The target was adenine phosphoribosyltransferase from Mycolicibacterium vanbaalenii, an enzyme of purine salvage. Its site included a loop and strand from F18 to K26, a polar region around R61, K82, E98 and D123, and a hydrophobic patch from L154 to L157.

Target sequence: MTDIADVIRSLMREVPDFPEPGVHFKDLTPVLADARGLAEVSKAIADAARGADLVAGVDARGFLLGGAVAVTLGIGVLAVRKGGKLPPPVIGATYTLEYGTATLEVPAEGIELAGRSVVVIDDVLATGGTLAATHQLLTRAGANVTGAVVMMELAALGGRAALEPLEVTSLYTA

Starting nanobody (VHH): EVQLVESGGGLVQPGGSLRLSCAASGFTVSSATTGWFRQAPGQEREFVAAIRSGSGRTDYSDSAEGRFTISRDNAKNTVYLQMNSLKPEDTGVYFCARVYVDRDNGVHEVWGQGTQVTVSS

A model of the two together, with the target as the first chain:
Amino acid sequence: MTDIADVIRSLMREVPDFPEPGVHFKDLTPVLADARGLAEVSKAIADAARGADLVAGVDARGFLLGGAVAVTLGIGVLAVRKGGKLPPPVIGATYTLEYGTATLEVPAEGIELAGRSVVVIDDVLATGGTLAATHQLLTRAGANVTGAVVMMELAALGGRAALEPLEVTSLYTA
Amino acid sequence: EVQLVESGGGLVQPGGSLRLSCAASGFTVSSATTGWFRQAPGQEREFVAAIRSGSGRTDYSDSAEGRFTISRDNAKNTVYLQMNSLKPEDTGVYFCARVYVDRDNGVHEVWGQGTQVTVSS
């Protein structure tokens, strides 16, 4: 039996002194590039997201994972975009990052969101700002956000607590 | 270069106190989340406490809550961990770390070298 956290840990890439001296970089891209890694992660997330009728994948790395999970569940995927990428009208939310602010957007029309059961999927939970903004956007669009699922959670950054009462599932806690 | 340097570790008797310091260079401590972690021999590194950027909100592990206090001195660009009522179970190497996520480039970690805390009679 293989623990999904062990699969993620064994496949992710760790690079010292990148992008500058003193920084240790962790890269989840190799997990998605490995056929077994992608399949196992997608299945684990789909199991946690059972009951949703739409996946929301967050720009940009959440798109790949969200698409794979949506196919595994037999449902669609909505791309939650960085600001300025969608034709108006949009529903947007601005949130604070450790290095500034960011905006996320979803379409205000053209895709039926009202009454949908939506699970939010992203690769990393840090401070929770991205997921909180996504939750706010989808709620304003009339969707029922059932929870969020992430590949890796950074416990020291307190994102899980910041997202309450939204249920968060993490495959690997760092 | 972004760097964190821990100091203040040592040998202390059960029930004693220590204050650890984490001096930062290459970034401003108030602009980033800084955490303390510890590692006993043969065990995985575990979370102890964090102080968040901006607001200064603090978070503690169950084992630290009520006994340890994390704080930040922006003028000295330093984060502290005040450890009271120390127990032998608190023995380990204490690391401070800055952790953040670049939405497009991944997870960035800066770790100090660690400072040894030993609690024994």

Numbering runs sequentially along each chain and follows no antibody scheme. All structures and binding effects were computed rather than measured, and may be mistaken. Each variant was made from the best design so far, called the template, and every change was in the binder.

## Variant 1: E109I and V110L

As far as predicted binding went, E109I with V110L was detrimental. In CDR3, E109 had paired its backbone with target H24 and formed a salt bridge with target K26, while V110 lay against target G22 and V23. The variant could not be placed reliably. Isoleucine cannot form that bridge, a plausible cost, though V110L may have contributed.

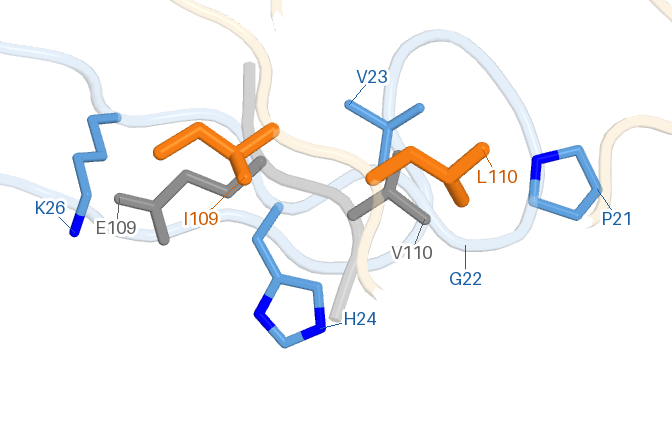
E109I and V110L near target G22, V23, H24 and K26, with old side chains gray, new ones orange and target residues blue. Throughout, dashed lines are the polar contacts of just the one model drawn; the text goes by what most predictions agree on, which may be fewer bonds.

## Variant 2: H108N

The computed binding call for H108N was essentially no change, and the template stayed. This CDR3 histidine had rested on target P19, V23 and F25. Asparagine offers less packing surface, but its placement was uncertain, so the contacts did not explain the tolerance.

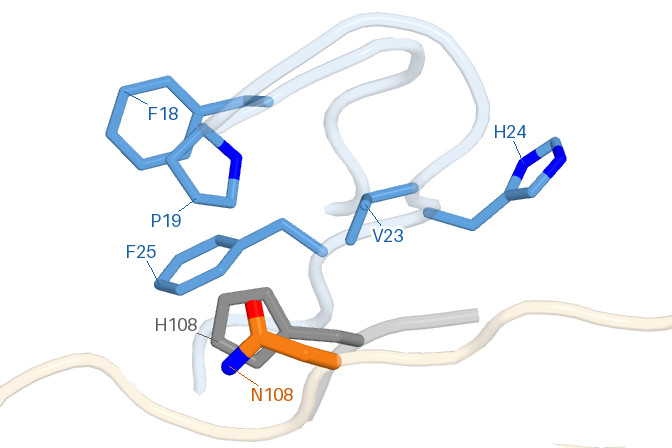
H108N beside target P19, V23 and F25.

## Variant 3: T33V and G106N

Given T33V and G106N, the binder was predicted to bind better, and both entered the template. In CDR1, valine kept threonine's contact with target L157 but gave up its hydrogen bonds to target E98. In CDR3, asparagine packed against target F25 and hydrogen-bonded to target R61, which glycine had only grazed.

Nearby, binder R98 gained a salt bridge to target E98, and binder N105 took over from R103 in making a backbone hydrogen bond to target R61. This pair alone could not show which change helped.

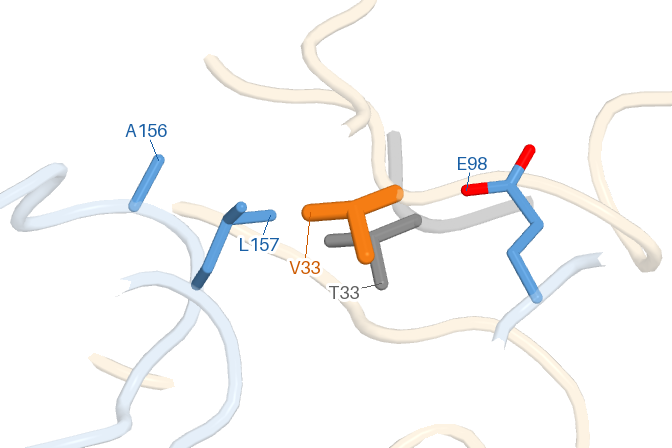
T33V beside target E98, A156 and L157.

## Variant 4: V99L and E109H

V99L with E109H was worth a look because it impaired predicted binding. In CDR3, V99 had only brushed target L154 and L157, while E109 bridged to target K26. No dependable pose emerged. Losing the glutamate's charge was again a possible cause, inseparable here from the larger side chain at 99.

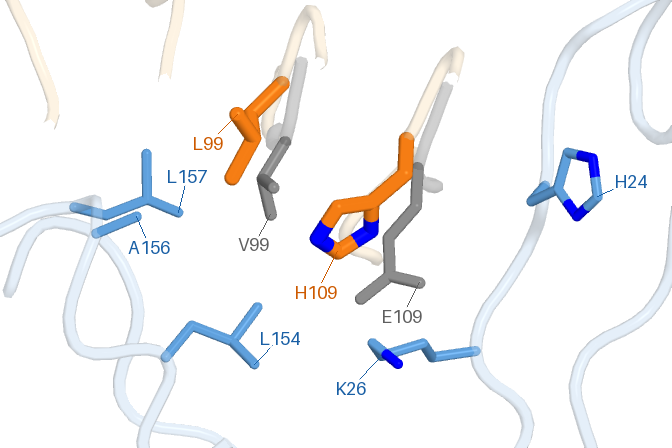
V99L and E109H with target H24, K26, L154 and L157.

## Variant 5: H108N

On the updated template, H108N was detrimental to predicted binding. The histidine had still covered target P19, V23 and F25, and the asparagine's contacts were unresolved. Lost ring packing may have mattered, but that did not explain why the same change had earlier been neutral.

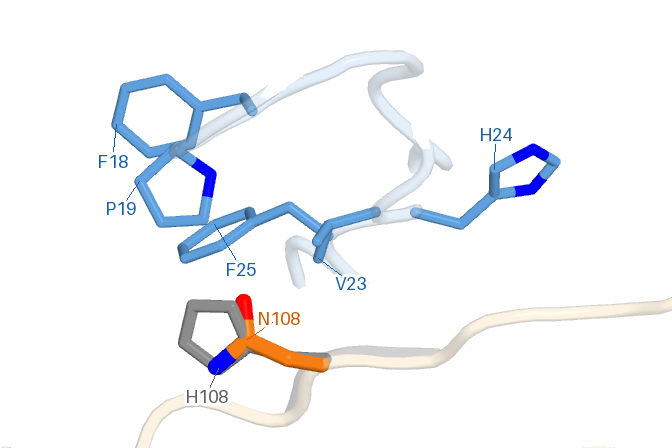
H108N near target F18, P19, V23 and F25.

## Variant 6: R52T and V107W

The modelled binding call for R52T with V107W was a loss. R52 in CDR2 had hydrogen-bonded to the backbone of target L157. V107 in CDR3 had paired backbones with target K26 and nestled against target V124 and L154. Tryptophan may have been too bulky there, but the complex was uncertain and neither change was tested alone.

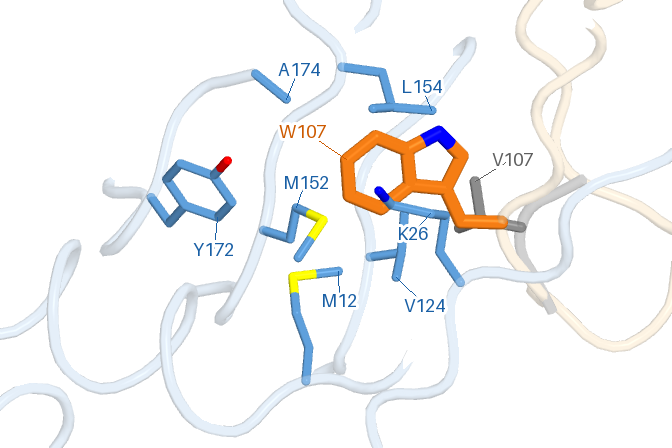
V107W among target K26, V124, M152 and L154.

## Variant 7: N106G

With N106G, the binder was expected to bind worse. Glycine removed the side chain that had reached target F25 and R61, and no clear binding geometry remained. This single reversal suggested that N106 had contributed to variant 3's gain, through those contacts or by making CDR3 less flexible.

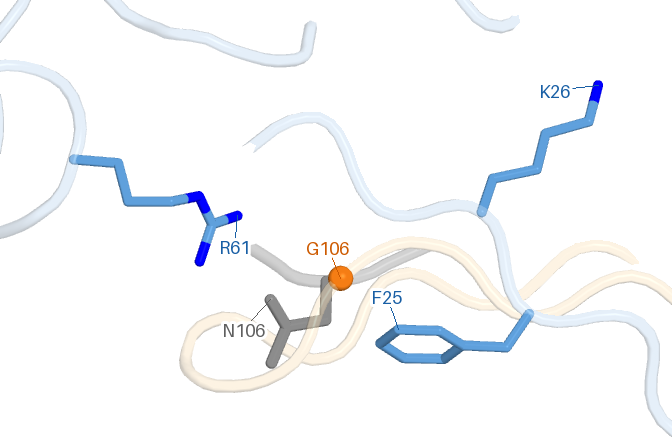
N106G beside target F25, K26 and R61.

## Variant 8: D102W and H108Y

D102W with H108Y merited attention because it greatly impaired predicted binding. In CDR3, the D102 backbone had hydrogen-bonded to target Y99, and H108 had lain on target P19, V23 and F25. Larger aromatics may have crowded the loop, although no trustworthy pose was available to check this.

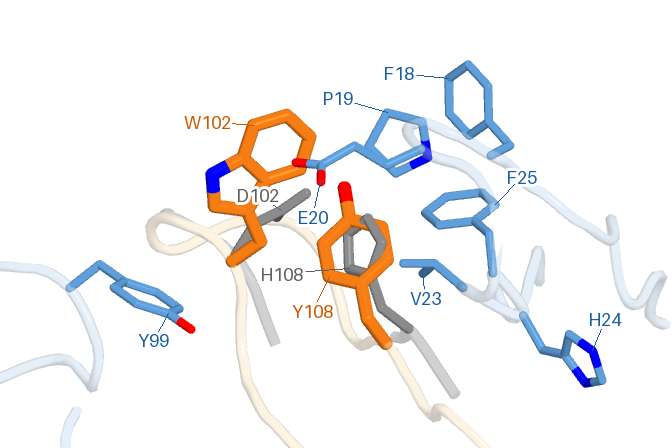
D102W and H108Y with target P19, V23, F25 and Y99.

## Variant 9: A32N and V33M

For modelled binding, A32N with V33M was detrimental. In CDR1, A32 had skimmed target E98 and V33 had met target L157. Both replacements were larger and may have fitted poorly, but their contacts could not be established.

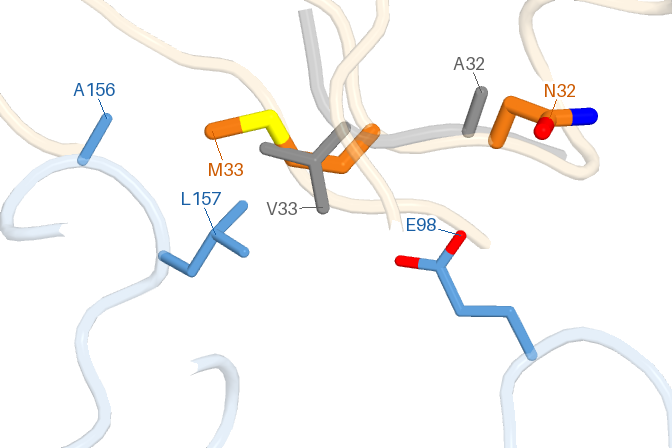
A32N and V33M near target E98, A156 and L157.

## Variant 10: R52Q and Y100R

The predicted binding call for R52Q with Y100R was a large gain, and both joined the template. Glutamine moved position 52's hydrogen bond from the backbone of target L157 to that of A156. In CDR3, arginine kept tyrosine's packing against target E98 and added a salt bridge to it, while binder R98 lost its own. Better charge pairing and a closer fit beside the hydrophobic patch were both plausible reasons.

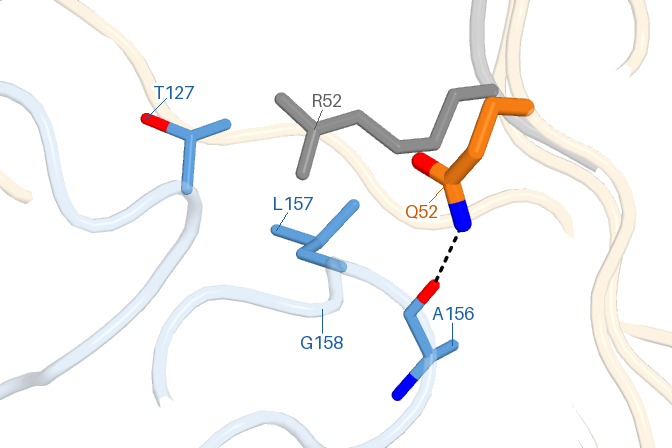
R52Q beside target A156, L157 and G158.

## Variant 11: V33T

Given V33T, the binder was expected to bind slightly better, so threonine returned to the template. Both residues packed against target A156 and L157, and threonine's earlier hydrogen bonds to target E98 did not reappear. Binder Q52 gained contact with target L157, and binder R103 left target L97. These shifts did not clearly explain the small advantage.

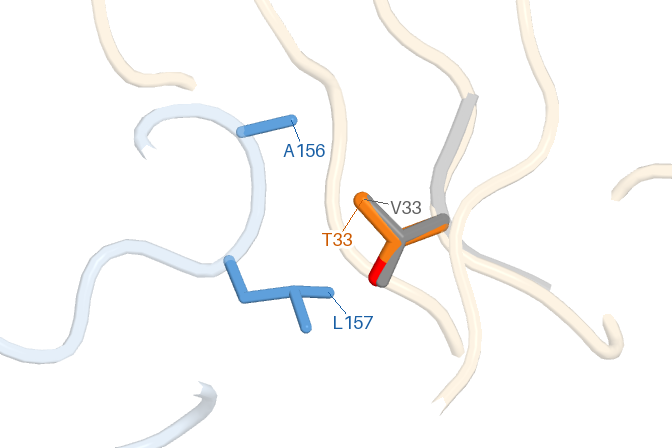
V33T against target A156 and L157.

## Variant 12: G54R

G54R was worth a look because it hardly moved predicted binding, and it was not kept. This CDR2 glycine had no lasting target contact, whereas arginine hydrogen-bonded to the backbone of target L97 and E98. The cost of ordering and desolvating a long side chain may have offset those bonds.

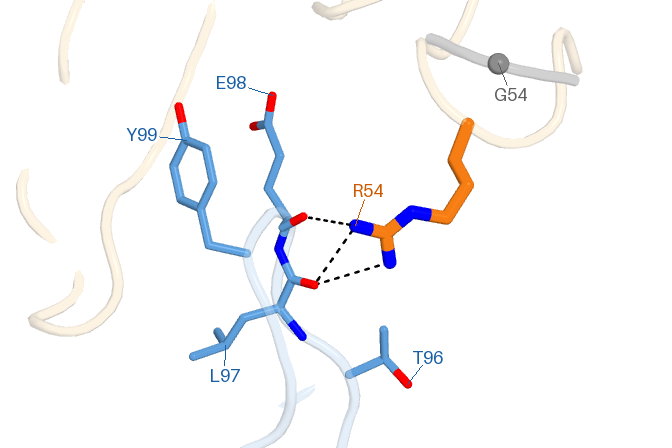
G54R near target L97 and E98.

## Variant 13: Q52R and R103E

As far as computed binding went, Q52R with R103E was detrimental. Arginine kept glutamine's contacts with target A156 and L157 and added a hydrogen bond to the latter's backbone. CDR3 position 103 only grazed target K82 with either charge. Elsewhere, binder R100 lost its salt bridge to target E98, which may have outweighed the added bond.

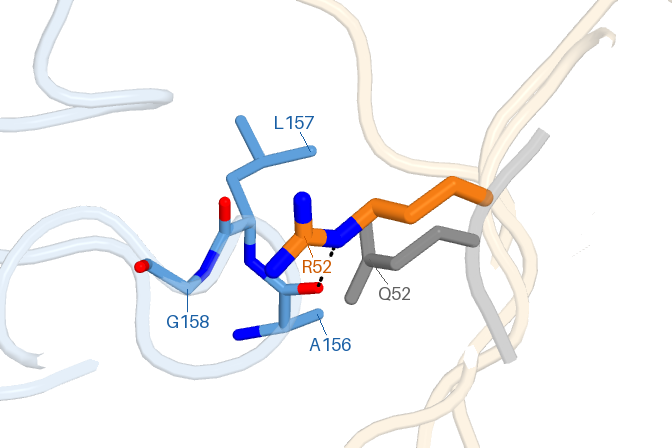
Q52R beside target A156, L157 and G158.

## Variant 14: R100G and H108I

The predicted call for R100G with H108I was a loss of binding strength. Glycine gave up the salt bridge to target E98. Isoleucine retained contact with target V23 but missed P19 and F25, which the flat histidine ring had also covered. Either loss could have been responsible.

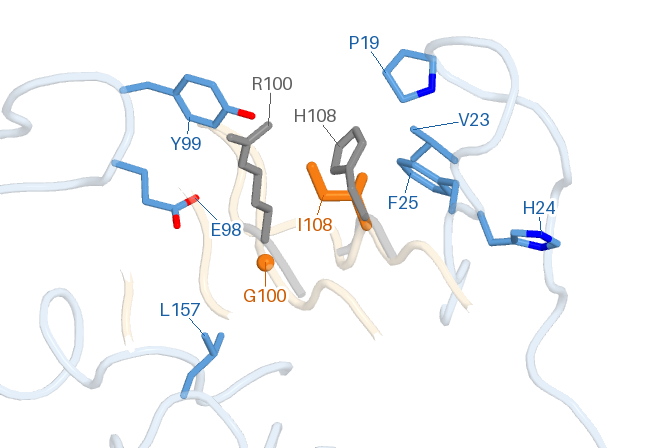
R100G and H108I with target P19, V23, F25 and E98.

## Variant 15: R100N and E109S

With R100N and E109S, the binder was predicted to bind worse. Asparagine made no persistent target contact, and serine kept only the backbone pairing with target H24. The salt bridges to target E98 and K26 were gone, as were CDR3 hydrogen bonds to target R61 and D123. Short neutral side chains seemed poor substitutes for this charged pair.

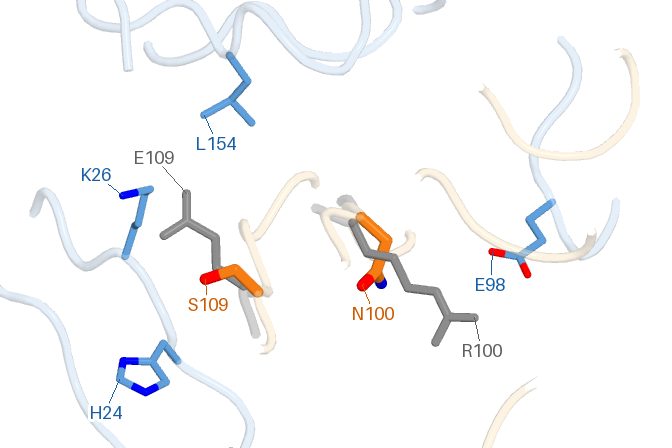
R100N and E109S with target H24, K26 and E98.

## Variant 16: R100Y and H108R

R100Y with H108R was instructive because it weakened modelled binding. Tyrosine traded the salt bridge to target E98 for packing against target Y99. R108 kept histidine's partners and added packing and a hydrogen bond to the backbone of target F18. Binder R98 recovered its bridge to target E98, but binder D104 lost its bridge to target K82. The added contacts apparently did not compensate.

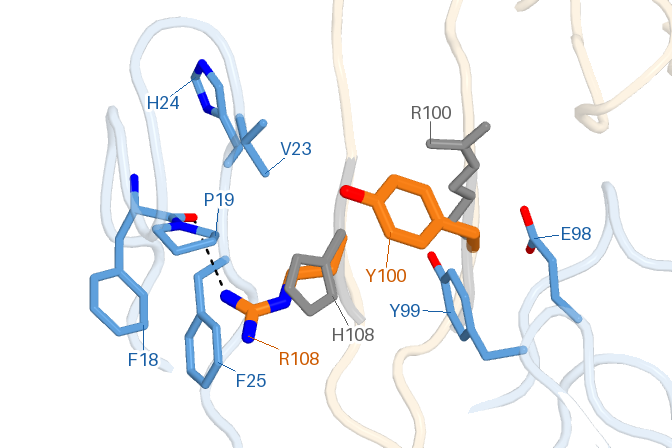
R100Y and H108R with target F18, F25, E98 and Y99.

## Variant 17: Q52R and N106G

For predicted binding, Q52R with N106G was strongly detrimental. Arginine hydrogen-bonded to the backbone of target L157 instead of A156, while glycine lost the packing against target F25 and the bond to R61. Binder D104 and N105 also released target R61, and binder R100 lost its salt bridge, suggesting a wider loosening of CDR3.

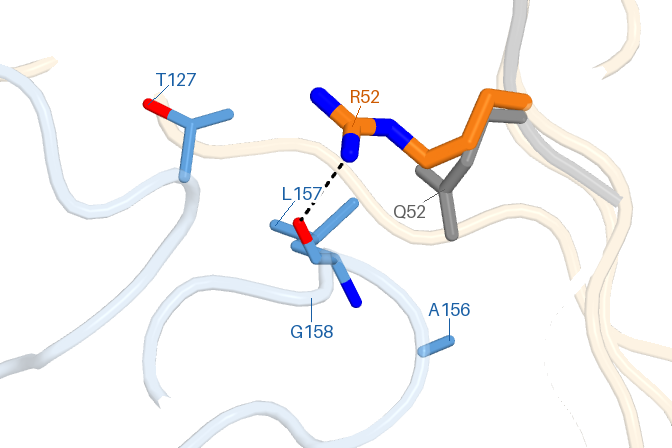
Q52R near target T127, A156 and L157.

## Variant 18: Q52M and D59Y

The computed binding call for Q52M with D59Y was a loss. Methionine stayed against target L157 but could not reproduce glutamine's hydrogen bond to the backbone of target A156. Also in CDR2, tyrosine packed against target G158, which aspartate had scarcely reached. The extra packing may not have repaid the lost bond.

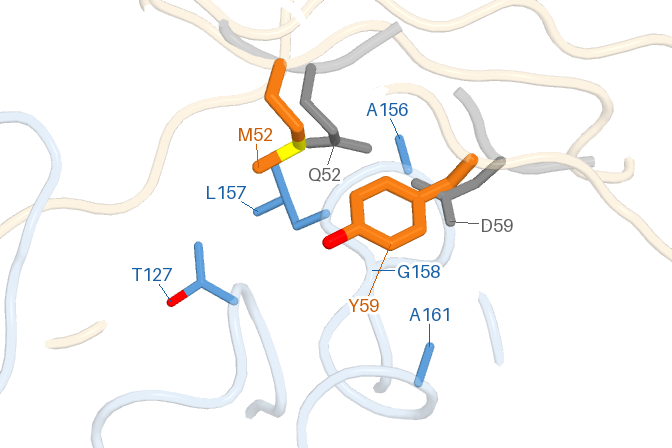
Q52M and D59Y beside target A156, L157 and G158.

## The final design and what the target favored

Variant 11 was the best design overall, differing from the start by R52Q, Y100R and G106N. Its interface was modelled with confidence, and its predicted binding was far better than the starting nanobody's.

Final sequence: EVQLVESGGGLVQPGGSLRLSCAASGFTVSSATTGWFRQAPGQEREFVAAIQSGSGRTDYSDSAEGRFTISRDNAKNTVYLQMNSLKPEDTGVYFCARVRVDRDNNVHEVWGQGTQVTVSS

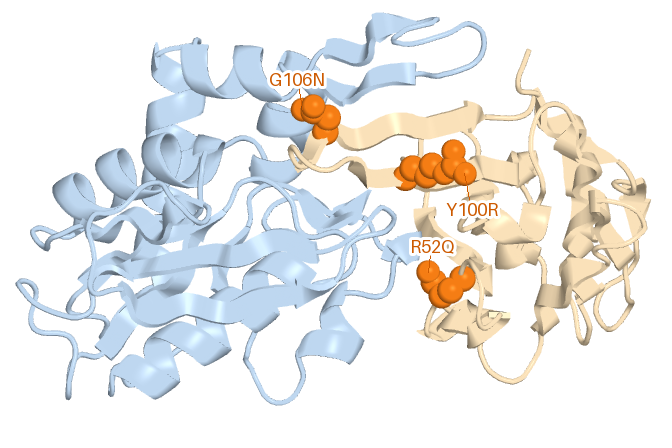
The final complex, with the target pale blue, the binder pale orange and the side chains changed by R52Q, Y100R and G106N as orange spheres.

The predictions favored an interface carried mainly by CDR3. Asparagine at binder position 106, touching target F25 and R61, had the most direct support. Arginine at 100 and glutamate at 109 supplied opposite charges to target E98 and K26, though both were judged only in paired changes. Compact V107 and the H108 ring fitted along the target's loop and strand.

At the hydrophobic patch, the models favored binder Q52 bonding to the target A156 backbone and a small residue at binder position 33, with threonine slightly ahead of valine. Binder F37, F47 and A50 also packed there but were never varied. The predictions argued against glycine at binder position 106, and against combinations that removed the charge at 100 or 109, replaced Q52, or put larger aromatics at 102, 107 or 108.